Side-chain swaps in a minibinder against a THUMP domain

The target was the THUMP domain of a probable tRNA sulfurtransferase from Sulfurisphaera tokodaii: KGDFSKLSKVFGIASFSPADVISFSKLQDIVDFVKNKYAEKVKGKKFAIRVRRVGKHNFTSLDAAKVIGSSLYPYSSGVDLENPEIEIHVDIRQDYAYVYDKV

The starting design was a 93-residue minibinder: SRRLPVMSEEEIEDLMRDFAELLVYGDPDSEDDYAEELVRRWAEKLGLSRRNTRALRRYVRRLFNAVMEFDFKYPKPGGYTPRELYEVMREVQ

Structure prediction before any mutation:
């Protein structure tokens, strides 16, 4: 409970942002949140999406990465999965997700 | 792009077909793990050294990056078939 916020700060030791924690019932809930949070931040930048998923869903981690990535691509300067200027992480659990970035 | 020193053209074609199937039907925990699962399978299959496994990994990641950028740019409702993804990989090669 209290350790999730502290764990997100520990994971940010290198350069990660603190994580937003969101509840969701469908993949589109996650996509909408990520798009709203990052559309402005990816402008003029090459980006990457990193998805990890644990739980039982009707979508895969790759499905999520594809839909999130395609929603942000039009705002961006393109994709660079090796050396992105902003790296967006979505860590999906059964009914909640952590959303954060590394710059 | 440089040819993998331990794989024939036929093996590379089979690897791309395997990857296309994995990308469509697989369910690794993270999107990064699709490439790693393919690398693990083929490194084991061919008995690759750590050095040759690193070379394979670089190649597979290039294929993966191309497929992901293609999908981000040209999303298709319902997703692409294994044959279509194979063709994307062949164009990168």
């Amino acid at each position: 409970k209290g350790d999730f916020s502290k764990l997100s700060k520990v994971f940010g030791i290198a350069s990660f942002s603190p994580a937003d924690v969101i509840s969701f019932s469908k993949l589109q809930d996650i996509v909408d949140f990520v798009k709203n949070k990052y559309a402005e931040k990816v402008k003029g930048k090459k980006f990457a999406i990193r998805v990890r998923r644990v739980g039982k869903h009707n979508f895969t981690s790759l499905d999520a990465a594809k839909v999130i990535g395609s929603s942000l691509y039009p705002y961006s300067s393109g994709v660079d999965l090796e050396n992105p200027e902003i790296e967006i992480h979505v860590d999906i659990r059964q009914d909640y997700a952590y959303v954060y970035d590394k710059v | 792009s440089r040819r993998l020193p331990v794989m024939s053209e036929e093996e590379i074609e089979d690897l791309m077909r395997d990857f296309a199937e994995l990308l469509v039907y697989g369910d690794p925990d993270s999107e990064d793990d699709y490439a790693e699962e393919l690398v693990r399978r083929w490194a084991e299959k061919l008995g690759l050294s750590r050095r040759n496994t690193r070379a394979l990994r670089r190649y597979v990641r290039r294929l993966f990056n191309a497929v992901m950028e293609f999908d981000f740019k040209y999303p298709k409702p319902g997703g692409y078939t294994p044959r279509e993804l194979y063709e994307v990989m062949r164009e990168v090669q």

All structures and binding outcomes described here were computed predictions, and none came from an experiment.

The site on the target comprised a helix running from S61 to Y73, a neighbouring strand from F47 to R53, and a loop from G78 to E82. The binder's third helix lay across the helix and loop, with its F64 and M68 against the target's L62 and L81, and its F72 reaching toward the strand. The binder's loop at 27 to 30 and the start of its second helix met the target around R50 to R53, T60 and S61. Each step was made on the best design so far, called the reference, and judged against it.

The first step was F72Y, and the resulting complex was predicted to be much tighter than with the starting design. The binder's phenylalanine had sat in a pocket lined by the target's F47, I49, A65, K66, G69, Y73 and V79. Tyrosine kept that packing and added a hydrogen bond to the backbone of target A65. The gain probably came from giving the ring a polar anchor without sacrificing its fit. This variant became the reference.

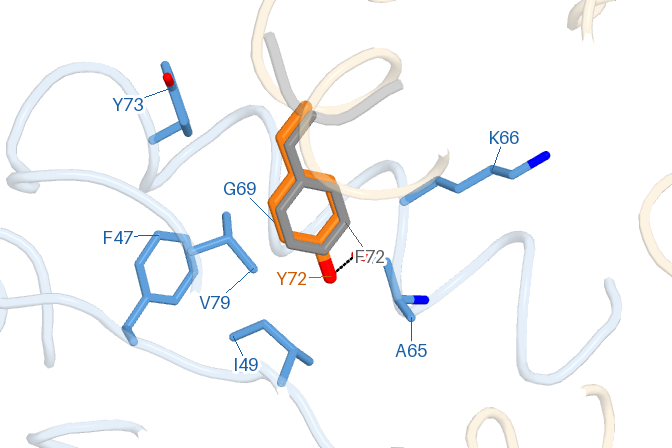
The F72Y swap, with the old side chain in gray, the new one in orange, and target residues F47, I49, A65, K66, G69, Y73 and V79 in blue. Dashes in these pictures mark polar contacts in a single prediction; only those that persist from model to model count as bonds in the text.

With L23E, D32E and D71G in place, the modelled binder appeared to underperform the reference by a wide margin. Its E23 still lay against target L62 and formed a salt bridge with target K66, but glycine at 71 gave up the existing bridge to that lysine. Binder position 32 lost its faint contact with target R50, and binder E31 lost its backbone hydrogen bond to target V51. A charge beside a leucine and a glycine in a helix were both plausible costs, though they could not be separated.

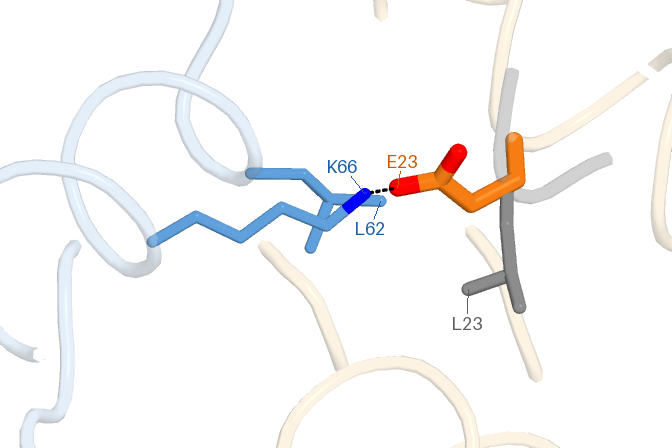
The L23E swap beside target residues L62 and K66.

The predicted effect of D27E, D29E and E69Y together was to reduce binding sharply. In the reference, binder D27 had formed a salt bridge with target R53, binder D29 had paired with that arginine's backbone, and binder E69 had hydrogen-bonded to target Y73. The variant could not be placed reliably, so its new contacts were unknown. Both loop swaps preserved charge, which suggested that the trouble lay in their extra length, in the bulky ring at 69, or in both.

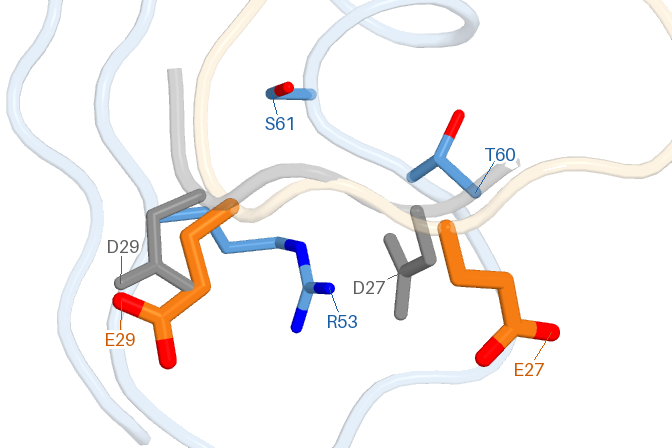
The D29E and D27E swaps with target residues R53, T60 and S61.

The binder with D27Y, E31R and E69S came out as a much weaker predicted hit than the reference. Tyrosine at 27 lost the salt bridge to target R53 and found no lasting partner. Binder E31 had nestled between the target's strand and helix, hydrogen-bonding to V51 and S61, whereas arginine only brushed R53. Serine at 69 scarcely reached target Y73 and V79. Removing acids and adding a base beside an arginine-rich strand was probably unfavorable, although no single swap could be blamed.

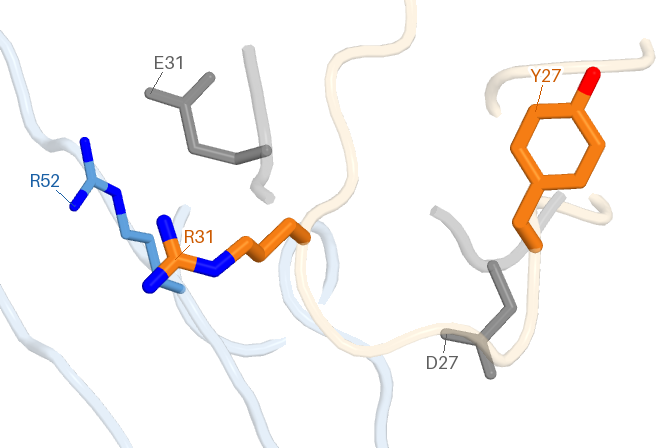
The E31R and D27Y swaps near target R52, with the old binder laid onto the new pose.

Carrying E31H, N65Y and E69I, the binder was severely impaired in computed binding, and no dependable arrangement of the complex emerged. Each of the replaced residues had made hydrogen bonds: E31 to target V51 and S61, N65 to the backbone of target L81, and E69 to target Y73. Disturbing polar contacts on both sides of the interface at once may have left too little to orient the binder.

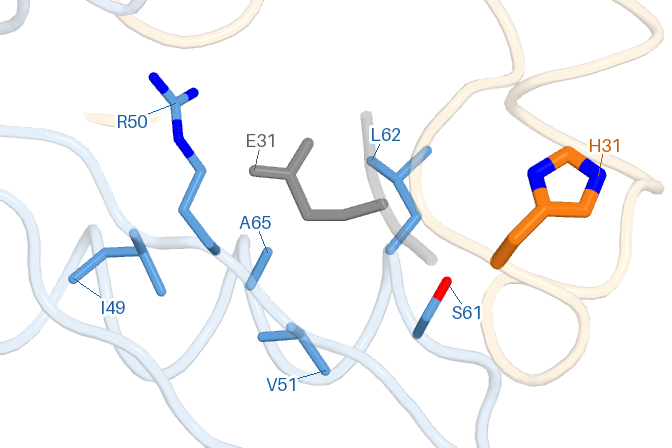
The E31H swap among target residues I49, R50, V51, S61, L62 and A65, with the variant laid onto the earlier design's pose.

Following R61E alone, the binder was expected to hold the target far less tightly than the reference did. Its R61, on the third helix, had rested against target E82 and formed a salt bridge with it. The variant had no well-defined pose, but the likely explanation was simple: reversing the charge replaced an attractive pair with neighbouring acids.

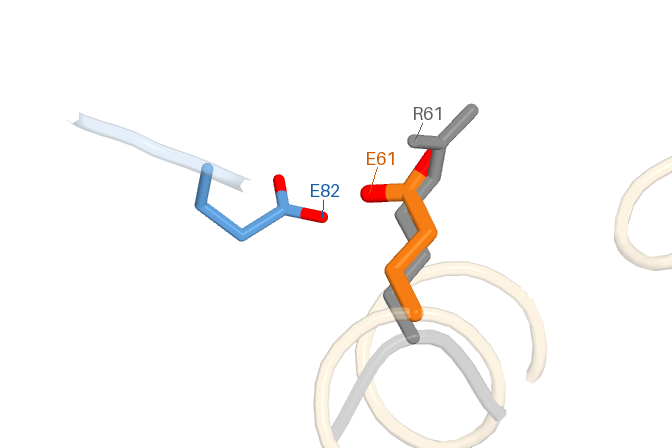
The R61E swap beside target E82, with the variant laid onto the earlier design's pose.

The complex bearing S30D, D71L and Y72R was predicted to be much looser than the reference complex. Binder S30 had hydrogen-bonded to the backbone of target V51, binder D71 had paired with target K66, and binder Y72 had filled the pocket. The new side chains could not be located with confidence. A flexible, charged arginine seemed a poor match for a largely nonpolar pocket bordered by a lysine, but the other swaps may also have contributed.

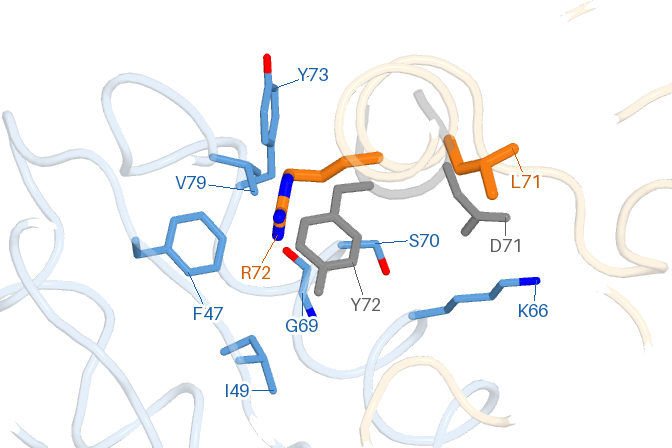
The Y72R and D71L swaps with target residues F47, I49, K66, G69, S70, Y73 and V79, the variant being laid onto the earlier design's pose.

With only N65Y in place, the modelled binder appeared to fall far short of the reference. The tyrosine lay against target L81 and E82, but the asparagine's hydrogen bond to the L81 backbone was gone. Exposed backbone in a loop is well served by a short amide, and added bulk apparently did not compensate for losing it.

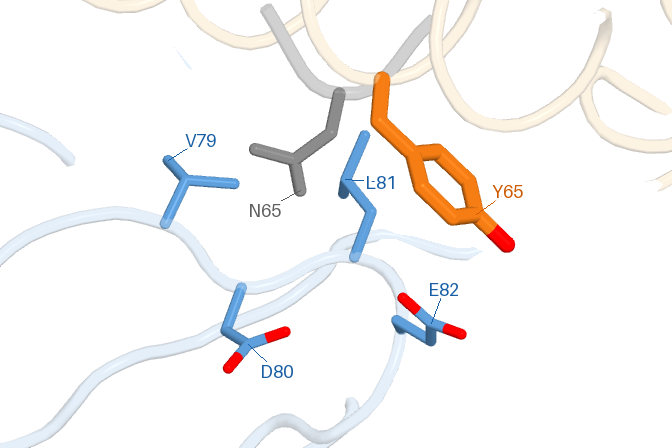
The N65Y swap beside target residues V79, D80, L81 and E82.

What Y72S did to predicted binding was to reduce it greatly. The binder's tyrosine had spanned the pocket and hydrogen-bonded to the backbone of target A65, and with serine the binder no longer settled into a reliable position. Serine retained a hydroxyl, but presumably could neither carry it far enough nor fill the space left by the ring.

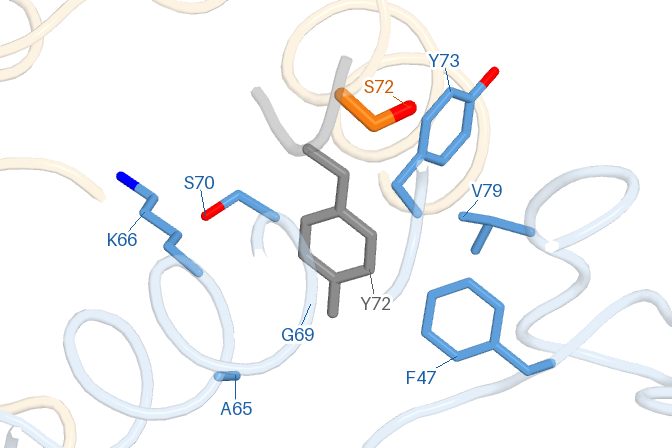
The Y72S swap with target residues including F47, A65, Y73 and V79, the variant being laid onto the earlier design's pose.

The binder with Y72T was likewise a far weaker predicted hit than the reference, and its placement was again uncertain. Threonine's extra methyl group was apparently no substitute for a ring touching target F47, I49, Y73 and V79. Together, the serine and threonine results suggested that a hydroxyl was of little use here unless the pocket was also filled.

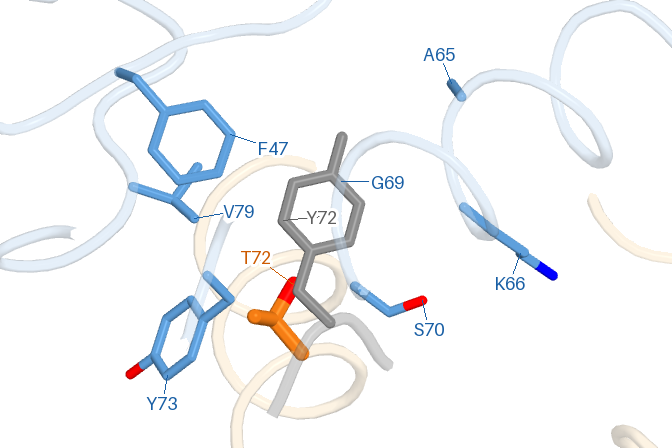
The Y72T swap, laid onto the earlier design's pose, with target residues including F47, A65, Y73 and V79.

Carrying K73M, the binder was essentially unchanged in computed binding. Methionine leaned on the target's Y73 just as lysine had. That contact probably relied on the lysine's hydrocarbon stem rather than its charge, so another long, flexible chain could serve. The swap was not carried forward.

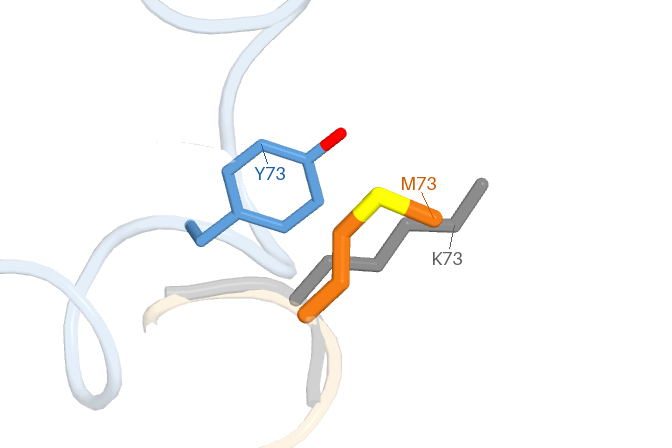
The binder's K73M swap beside the target's Y73.

Following D29P and F64L, the binder was expected to bind more tightly than the reference. Proline kept the backbone hydrogen bond to target R53, while leucine at 64 retained contact with target L81 but no longer reached L62. Elsewhere, binder N65 gained a hydrogen bond to the backbone of target V79 and binder M68 reached target A65, although binder E31 lost its hydrogen bonds to target V51 and S61. Proline may have stiffened the loop in a useful shape, but neither swap was tested alone. Both joined F72Y in the new reference.

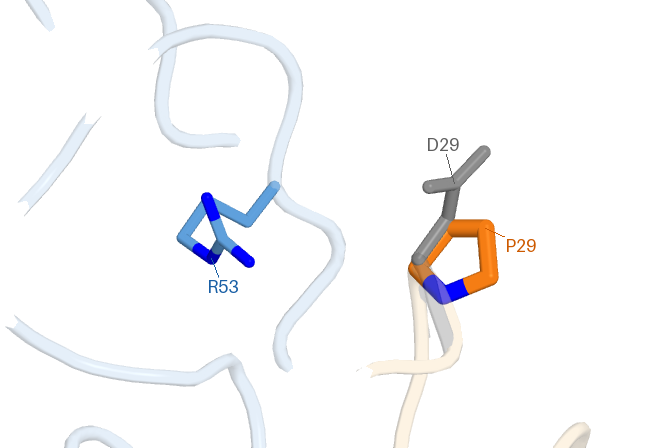
The D29P swap beside target R53.

The complex bearing P28D and N65D was predicted to be far looser than with this reference, and its geometry was unresolved. Binder P28 had made a backbone hydrogen bond to target S61, and binder N65 had bonded to the backbone of target V79 and L81. Aspartate resembles asparagine in shape but lacks its hydrogen-bond donor, and removing a proline frees a loop. Either change could have accounted for the loss.

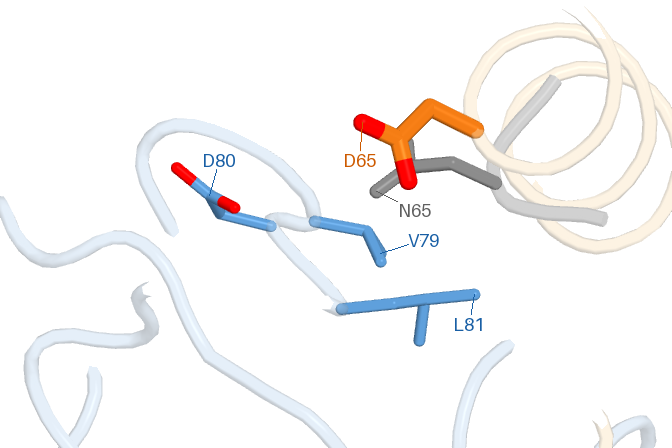
The N65D swap beside target residues V79, D80 and L81.

With L23I and K73Y in place, the modelled binder appeared to underperform the reference badly. Isoleucine still touched target L62, the binder's new tyrosine still touched the target's Y73, and binder E31 gained some packing against target L62. The contacts did not explain this result.

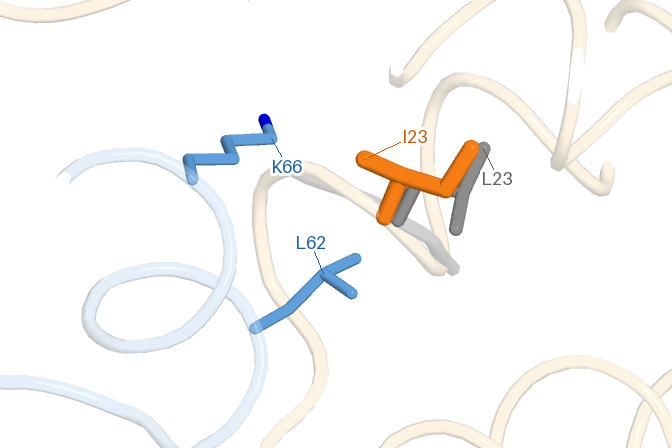
The L23I swap beside target residues L62 and K66.

The computed effect of D27N with Y34F was a large reduction in binding. Asparagine at 27 made a hydrogen bond to target R53 in place of the salt bridge and no longer touched target T60. The ring at binder position 34 stayed against target L62, while binder M68 lost contact with that leucine. New contacts from the binder's prolines at 28 and 29 did not make up the difference. The missing charge was the more obvious suspect, though the missing hydroxyl at 34 could not be excluded.

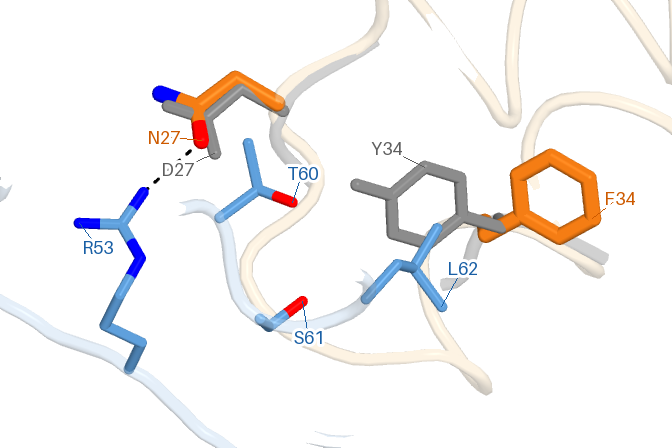
The D27N and Y34F swaps with target residues R53, T60, S61 and L62.

The binder with E31T, L64F and Y72F came out as a stronger predicted hit than the reference. Its E31 had by then been only grazing the target, whereas threonine packed against target V51, S61 and L62 and hydrogen-bonded to the V51 backbone through both main chain and side chain. Phenylalanine at 64 regained target L62, and binder D32 formed a salt bridge with target R50. Phenylalanine at 72 gave up the hydrogen bond to target A65 but still filled the pocket, and binder M68 drew away from target A65 and K66.

A closer fit along the strand plausibly outweighed those losses, although the step did not isolate threonine or show that phenylalanine was preferable at 72. All three swaps were carried forward, returning positions 64 and 72 to their starting residues.

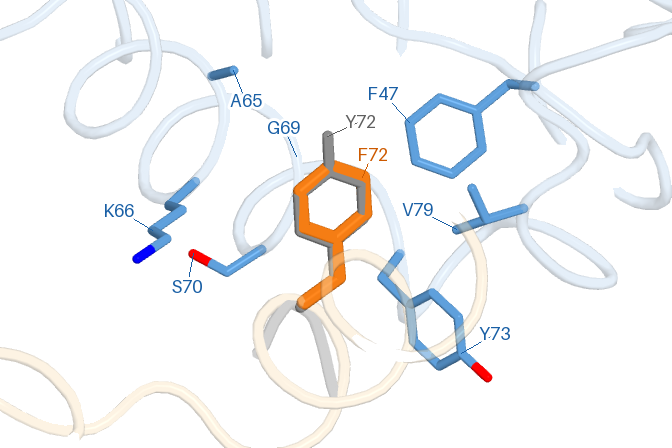
The Y72F swap among target residues F47, A65, K66, G69, S70, Y73 and V79.

Carrying L23P and E69Q, the binder was greatly impaired in predicted binding, and where it sat on the target was unclear. Binder L23 had lain against target L62, and binder E69 had hydrogen-bonded to target Y73 and the backbone of target V79. Proline may well have distorted the binder's first helix, though neutralizing the acid at 69 could also have been costly.

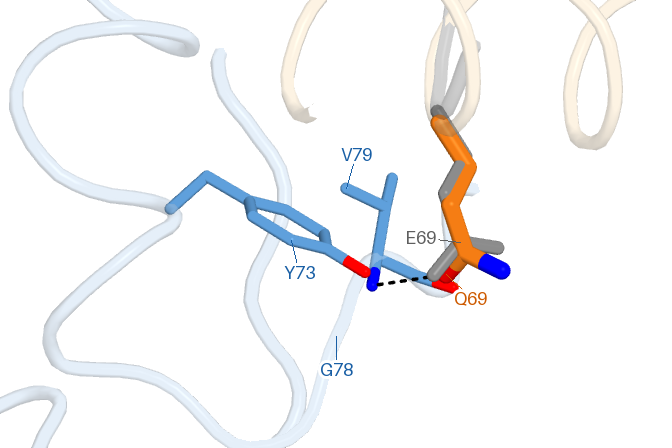
The E69Q swap beside target residues Y73, G78 and V79.

Following S30I, the binder was expected to bind far less tightly than the reference. Serine had rested against target R52, but isoleucine made no stable contact and the binder shifted on the target. Its D27 left target T60, and its P28 and P29 lost their backbone hydrogen bonds to target S61 and R53, respectively. The larger, branched side chain probably could not be accommodated without displacing the loop, and the reference stood.

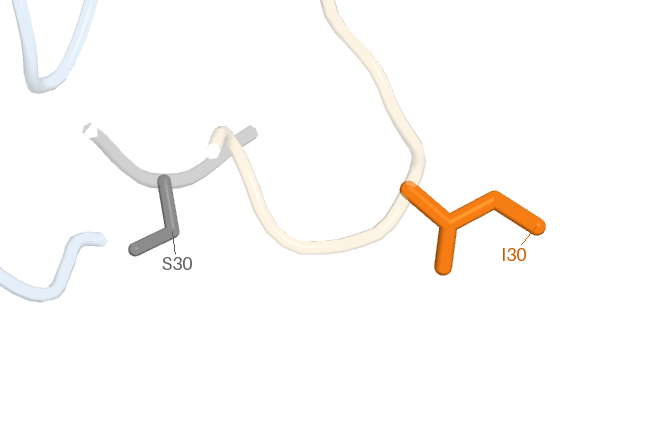
The S30I swap, with the old binder laid onto the new pose and no target residue near enough to be drawn.

The best design overall differed from the start only by D29P and E31T, and was predicted to bind far better, through a confidently modelled interface. Its sequence was: SRRLPVMSEEEIEDLMRDFAELLVYGDPPSTDDYAEELVRRWAEKLGLSRRNTRALRRYVRRLFNAVMEFDFKYPKPGGYTPRELYEVMREVQ

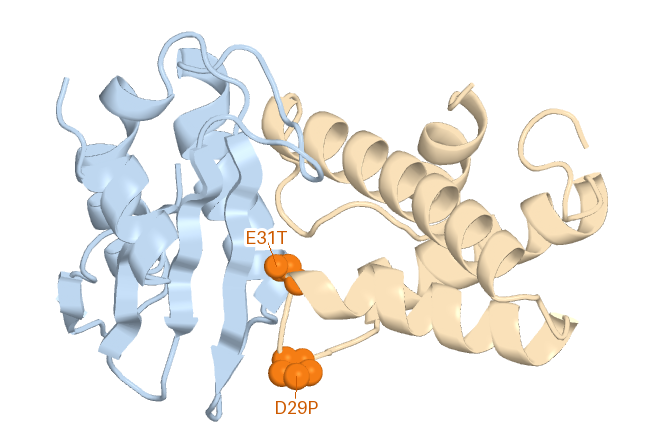
The whole final complex, with the target in pale blue, the binder in pale orange, and the side chains introduced by D29P and E31T as orange spheres.

Against this target, the predictions favored an aromatic ring at binder position 72, filling the pocket between the target's helix and strand. Tyrosine beat phenylalanine in the only isolated comparison, though the best design carried phenylalanine, and serine and threonine both fared poorly. That design also covered target L62 with the large side chains of its L23, Y34, F64 and M68, the last two reaching target L81 as well. Along the target's loop, single swaps supported asparagine at binder position 65 to meet the backbone and arginine at 61 to pair with target E82.

Along the target's strand, the models preferred a compact stretch of binder, with prolines at 28 and 29, a small serine at 30, and threonine at 31 bonding to the backbone of target V51. They also favored keeping the binder's D27, E69 and D71 opposite target R53, Y73 and K66, respectively, although apart from position 30 these preferences rested on combined swaps. Binder position 73 accepted either lysine or methionine. The changes the predictions most clearly argued against were emptying the pocket at 72, putting an acid at 61, and trading the short polar side chains at 30 and 65 for bulk.